Antibody side chains against a Sulfurimonas globin

The target is a globin from Sulfurimonas sp., possibly a single domain of it: MSNFKITPTVFGQRPDFPKPNPEFMKAIGGEKGMQELFDKFYDMVSQSDIAHFFPQDEEEMNEVKKRNTLYFIEFFGGAKKYSSLAGKSMDVIDMHIGFSITEKARWAWLGVVEDLLQDLDIDDNLKQGFWDTFESFSKWTVNRDTIVKSYEDLVKL

The starting binder is an antibody Fv: VH: EVQLVESGPSLVKPSQTLSLTCSVTGDSITDAYWNWIRKFPGNKLEFMGYIDYSGKPHYKPSLKSRISITRDTSKNQYFLQLNSVTAEDTATYYCARGDQPYNSWRYVLTYWGQGTSVTVSS VL: DIQMTQTTSSLSASLGDGITISCRASQDNGSLVNWYQQKPDGTVKLLIYYDYYLQSGVPSRFSGSGSGTDYSLTISNLEQEDIATYFCQQQHFRRLTFGGGTKLEIK

Numbering is sequential along each chain. Binder residues carry VH or VL, and unprefixed residues are the target's. The site includes a loop from Ile97 to Ser100, a patch around Tyr82 and Lys88, the acidic helix residues Glu60 and Glu63, and a loop bearing Arg144. Every structure and binding outcome here is computed, not measured.

Evaluate VL Y52M: better binder, worse binder, or equivalent? Predicted to be about equivalent. In CDR-L2, VL Tyr52 rests against Arg144, whereas the flexible methionine lies against Val148. One contact seems to make up for the other, and the starting design remains the running best.

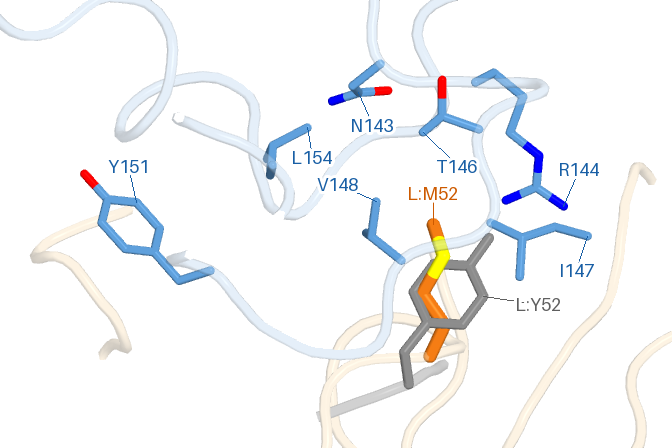
VL Y52M near Arg144 and Val148, with the old side chain gray, the new one orange and target residues blue. Each close-up shows one of several predicted models, with close polar atoms joined by dashes; a bond that most other predictions lack is treated as absent in the text.

Does binding get worse or better with VL L32F plus VL Y52L? Much worse, the prediction says. VL Leu32 in CDR-L1 sits against Gly98, Phe99 and Ser100, and VL Tyr52 against Arg144, but the variant cannot be placed reliably. A rigid phenyl ring may crowd the Gly98 loop, though neither swap is tested alone.

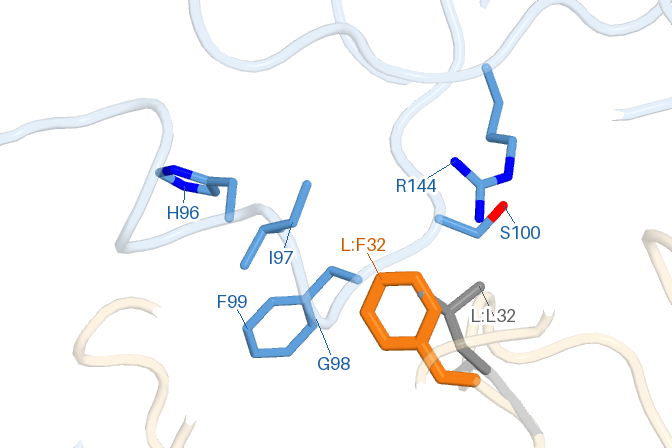
VL L32F overlaid on the earlier pose, beside Gly98, Phe99 and Ser100.

Is VH N103F harmful or helpful? Very harmful to modelled binding. VH Asn103 in CDR-H3 only grazes Gly87 and Lys88, yet phenylalanine leaves no dependable binding arrangement. Possibly this spot has too little room for a large hydrophobic ring.

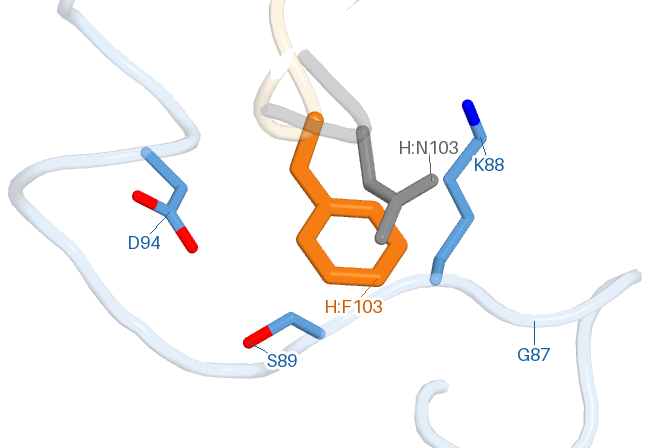
VH N103F overlaid on the earlier pose, near Gly87, Lys88 and Ser89.

True or false: the variant with VH H58K and VH Y102L binds less tightly than the running best. True, it is predicted to bind far less tightly. VH His58 in CDR-H2 has no lasting target contact, while VH Tyr102 in CDR-H3 leans on Asp94 and Ile97. The variant's placement is uncertain. Losing the broad aromatic face is a plausible cause, but the lysine could also contribute.

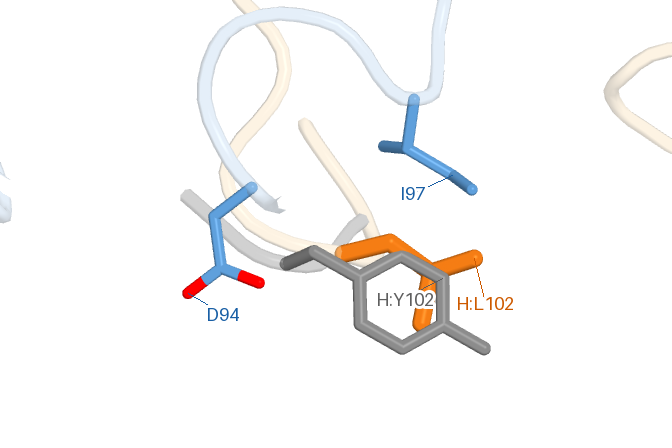
VH Y102L overlaid on the earlier pose, with Asp94 and Ile97.

Evaluate VH P101V: better, worse, or equivalent? A worse binder, as modelled. VH Pro101 in CDR-H3 just brushes Ile97, and the valine variant gives no trustworthy contacts. Proline restricts the backbone, so its job may be to shape the binder's loop.

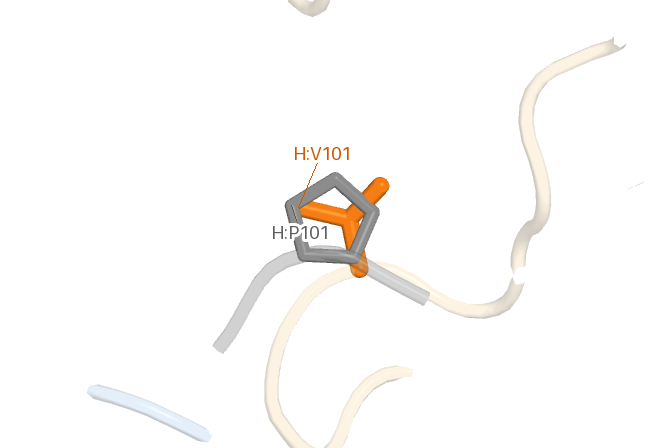
VH P101V, with no target residue close enough to be drawn.

Can you tell me whether binding gets worse or better with VL R94S? Most likely neither, going by the prediction. VL Arg94 in CDR-L3 forms a salt bridge with Glu63, while serine hydrogen-bonds to Glu60 through its backbone and side chain. Elsewhere, VH Trp105 leaves Tyr82 and Lys88 and picks up Phe99. Gains and losses appear to cancel, and the swap is not kept.

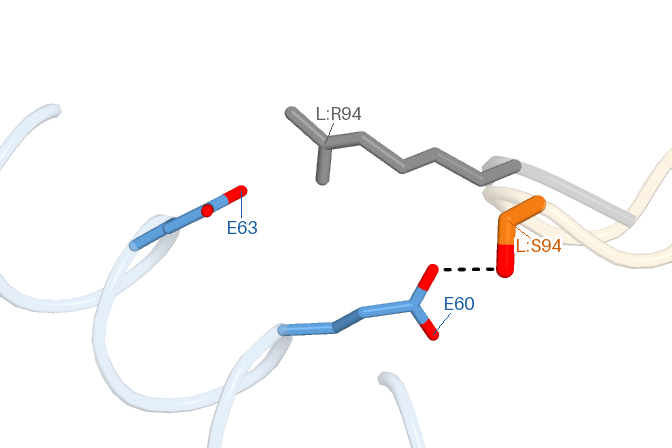
VL R94S beside Glu60 and Glu63.

Is VL Y50I harmful or helpful? Decidedly harmful, by prediction. VL Tyr50 in CDR-L2 covers Ile97 and Gly98, and with isoleucine no convincing complex emerges. A flat ring can lie against the exposed backbone of a glycine, which a branched side chain probably does less well.

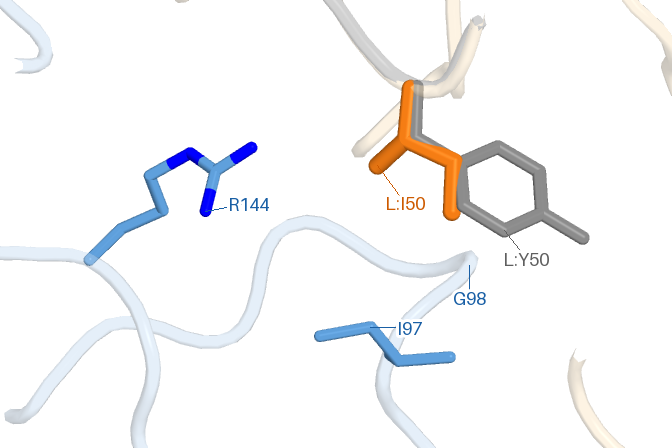
VL Y50I overlaid on the earlier pose, near Ile97, Gly98 and Arg144.

True or false: the VH R106I variant binds less tightly than the running best. True, its expected binding is weaker. VH Arg106 in CDR-H3 hydrogen-bonds to the Gly98 backbone and lies along Gly98 and Phe99. Isoleucine has neither that reach nor a side-chain donor, which may be why its position on the target is unresolved.

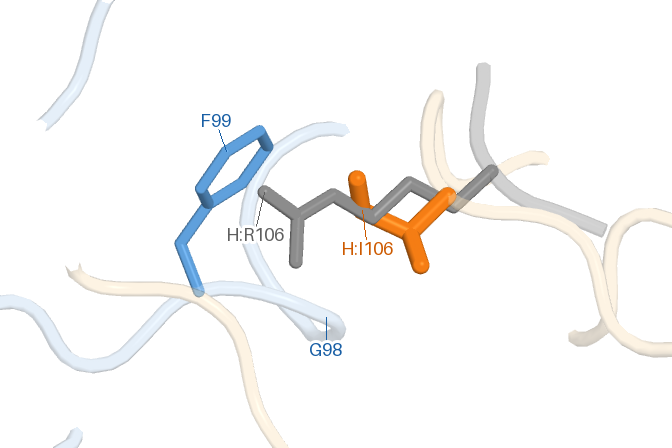
VH R106I beside Gly98 and Phe99.

Evaluate VH R106S with VL R95Y: better, worse, or equivalent? A worse binder, as computed. The pair removes the arginine at Gly98 and Phe99, along with the salt bridges from VL Arg95 in CDR-L3 to Asp57 and Glu60. No reliable contacts replace them. Serine is short and tyrosine uncharged, so either swap could be responsible.

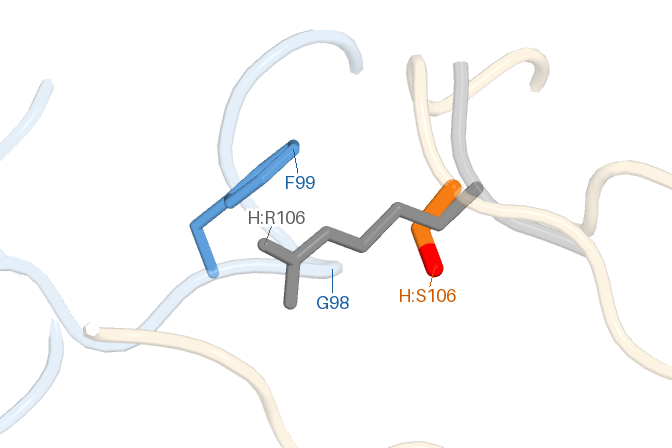
VH R106S beside Gly98 and Phe99.

Does binding get worse or better with VL R94H? Better, the prediction says. The salt bridge to Glu63 becomes a hydrogen bond from the shorter histidine. CDR-H3 shifts too: VH Ser104 gains hydrogen bonds to the Met95 and Gly98 backbones, and VH Trp105 gains a backbone bond to Met95. Meanwhile, VH Gln100 loses its bond to Lys88, and VH Trp105 no longer rests on Tyr82 and Lys88. Keeping Glu63 with a compact side chain may let the binder settle more favorably. This variant becomes the running best.

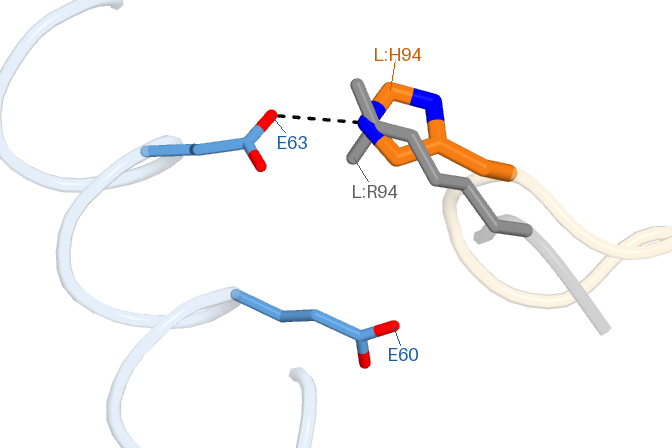
VL R94H beside Glu60 and Glu63.

Is VH Y33W with VL Y50T harmful or helpful? Strongly harmful to predicted binding. VH Tyr33 in CDR-H1 only skims Lys88, whereas VL Tyr50 lies over Ile97 and Gly98. The variant finds no clear seat. Losing the VL ring fits the earlier isoleucine result, although the bulkier tryptophan may add harm.

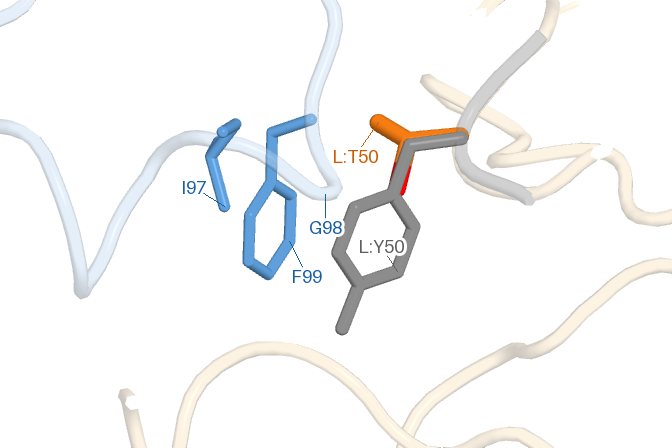
VL Y50T overlaid on the earlier pose, near Ile97, Gly98 and Phe99.

True or false: VL Y50I, now on top of VL R94H, binds less tightly than the running best. True, and by a wide computed margin. The tyrosine's contact with Ile97 and Gly98 again gives way to an uncertain complex, so the change in CDR-L3 does not seem to make this ring dispensable.

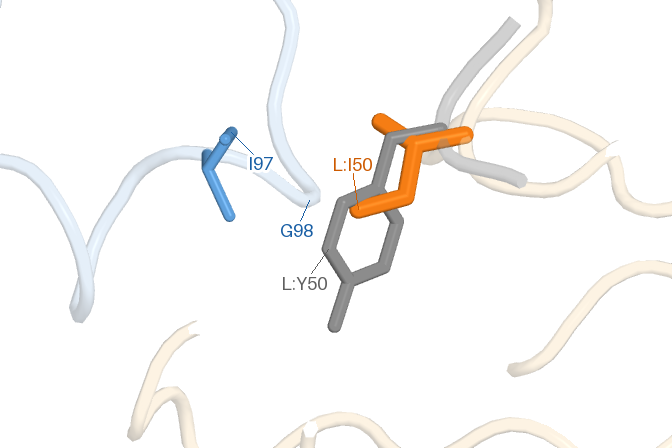
VL Y50I beside Ile97 and Gly98.

Evaluate VH N103G with VL L32P: better, worse, or equivalent? A better binder, as modelled. In the running best, VH Asn103 rests against Gly87 and Ser89; glycine instead hydrogen-bonds to Lys88 through its backbone. VL Leu32 touches Gly98 through Ser100 and Arg144, with a backbone hydrogen bond to Gly98. Proline, which lacks a backbone NH, simply sits against Gly98.

Elsewhere, VH Gln100 and the VH Ser104 backbone bond to Lys88, VH Trp105 returns to Tyr82, and the Met95 contacts disappear. Glycine's small size and flexibility may help CDR-H3 close around Lys88, but neither swap can take sole credit. Both are carried forward.

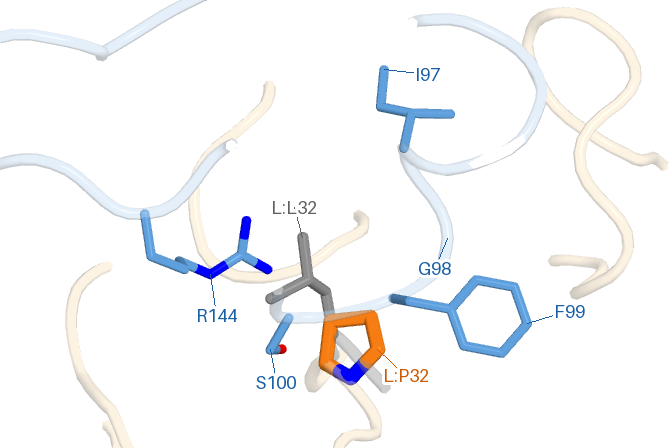
VL L32P near Gly98, Phe99, Ser100 and Arg144.

Can you tell me whether binding gets worse or better with VH W105L plus VL F93I? Far worse, according to the prediction. VH Trp105 nestles among Arg67, Tyr82, Leu85 and Lys88 and hydrogen-bonds to Tyr82. VL Phe93 in CDR-L3 meets Pro55, Glu60, Glu63 and Val64. The variant has no well-defined fit. Smaller aliphatic side chains probably cover these patches poorly, though their separate effects are unknown.

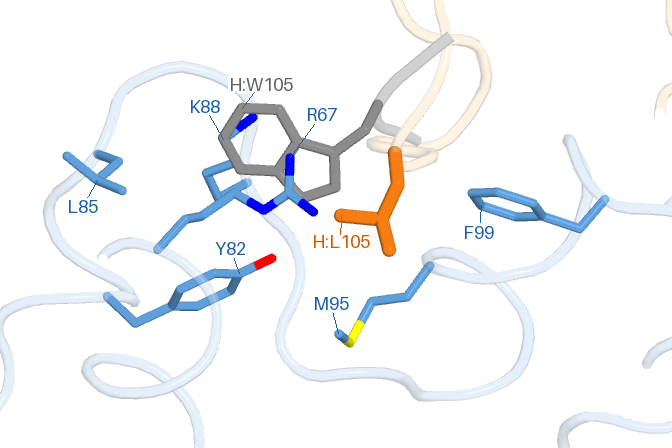
VH W105L among Arg67, Tyr82, Leu85 and Lys88.

Is VH Y102W with VH G103L harmful or helpful? Very harmful, as computed. VH Tyr102 contacts Asp94, Ile97 and Tyr151, and the VH Gly103 backbone bonds to Lys88. With both enlarged, no contacts can be assigned with confidence. Crowding would agree with the VH N103F result, but the tryptophan could also be at fault.

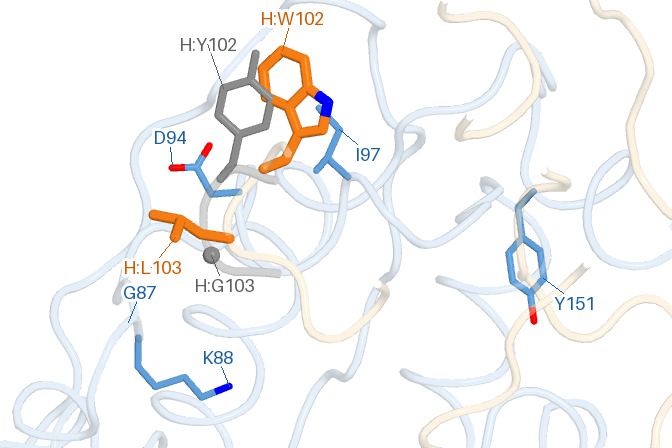
VH Y102W and VH G103L near Lys88, Asp94, Ile97 and Tyr151.

True or false: the VL Y50S variant binds less tightly than the running best. True, it is expected to bind much less tightly. Serine keeps a hydroxyl but loses the ring covering Ile97 and Gly98, and no credible complex results. As with isoleucine, the missing aromatic surface is the likely reason.

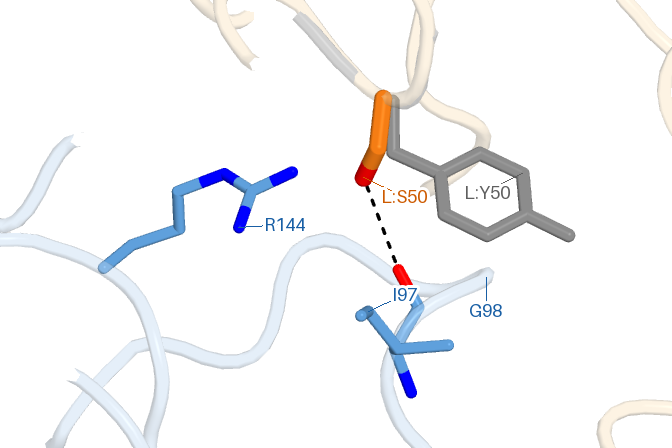
VL Y50S near Ile97, Gly98 and Arg144.

Evaluate VH A32G with VL S31V: better, worse, or equivalent? A better binder, by prediction. VH position 32 in CDR-H1 makes no sustained target contact before or after, and VL position 31 in CDR-L1 only grazes Ser100 either way, so their own contacts do not explain the gain. Elsewhere, VH Arg106 regains its hydrogen bond to the Gly98 backbone, and the VL Tyr50 backbone gains one to Arg144. An indirect effect of either swap on loop shape is possible. Both are kept.

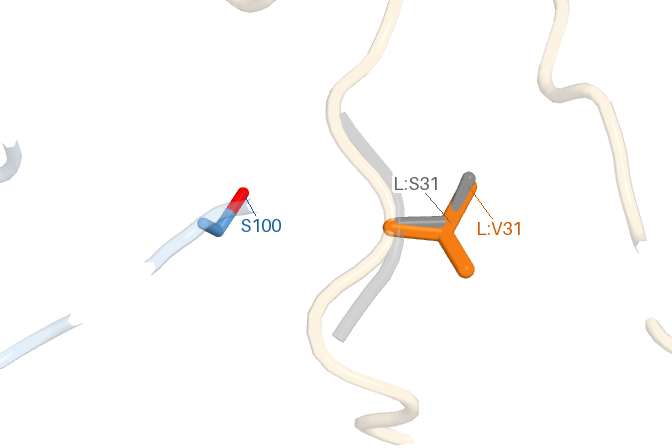
VL S31V beside Ser100.

Which design comes out best overall? The one combining VH A32G, VH N103G, VL S31V, VL L32P and VL R94H. It is predicted to bind far better than the start, with a confidently modelled interface.

Its sequence is: VH: EVQLVESGPSLVKPSQTLSLTCSVTGDSITDGYWNWIRKFPGNKLEFMGYIDYSGKPHYKPSLKSRISITRDTSKNQYFLQLNSVTAEDTATYYCARGDQPYGSWRYVLTYWGQGTSVTVSS VL: DIQMTQTTSSLSASLGDGITISCRASQDNGVPVNWYQQKPDGTVKLLIYYDYYLQSGVPSRFSGSGSGTDYSLTISNLEQEDIATYFCQQQHFHRLTFGGGTKLEIK

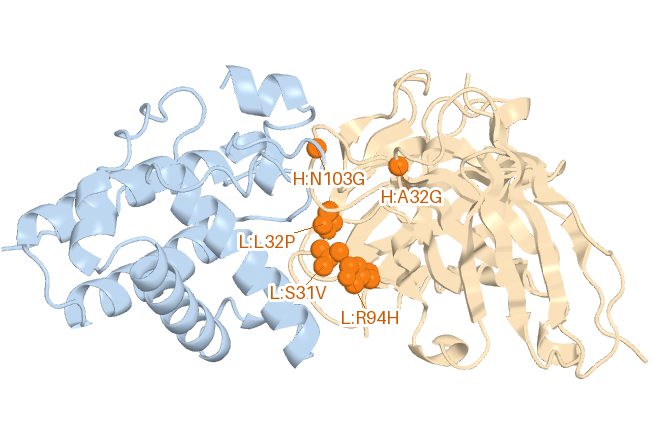
The whole final complex, with the target pale blue, the binder pale orange and side chains that differ from the start as orange spheres.

What does this target want from a binder? The predictions favor a close hold on the loop around Gly98, with the ring of VL Tyr50 over Ile97 and Gly98 and the long VH Arg106 donating a hydrogen bond to the backbone. They also favor keeping VH Tyr102 against Asp94 and Ile97, VH Trp105 by Tyr82, and VL Phe93 by Pro55 and Val64, although the evidence for these aromatics comes from paired swaps. At the acidic helix, they prefer the hydrogen-bonding VL His94 facing Glu63 and, less certainly, the positive VL Arg95 facing Glu60.

Loop shape seems to matter as well. The predictions favor VH Pro101, VH Gly103 together with VL Pro32, and VH Gly32 together with VL Val31. VL position 52 accepts methionine, at least in the starting design. They argue against bulk at VH position 103, smaller replacements for the central aromatic rings, and shortening VH Arg106.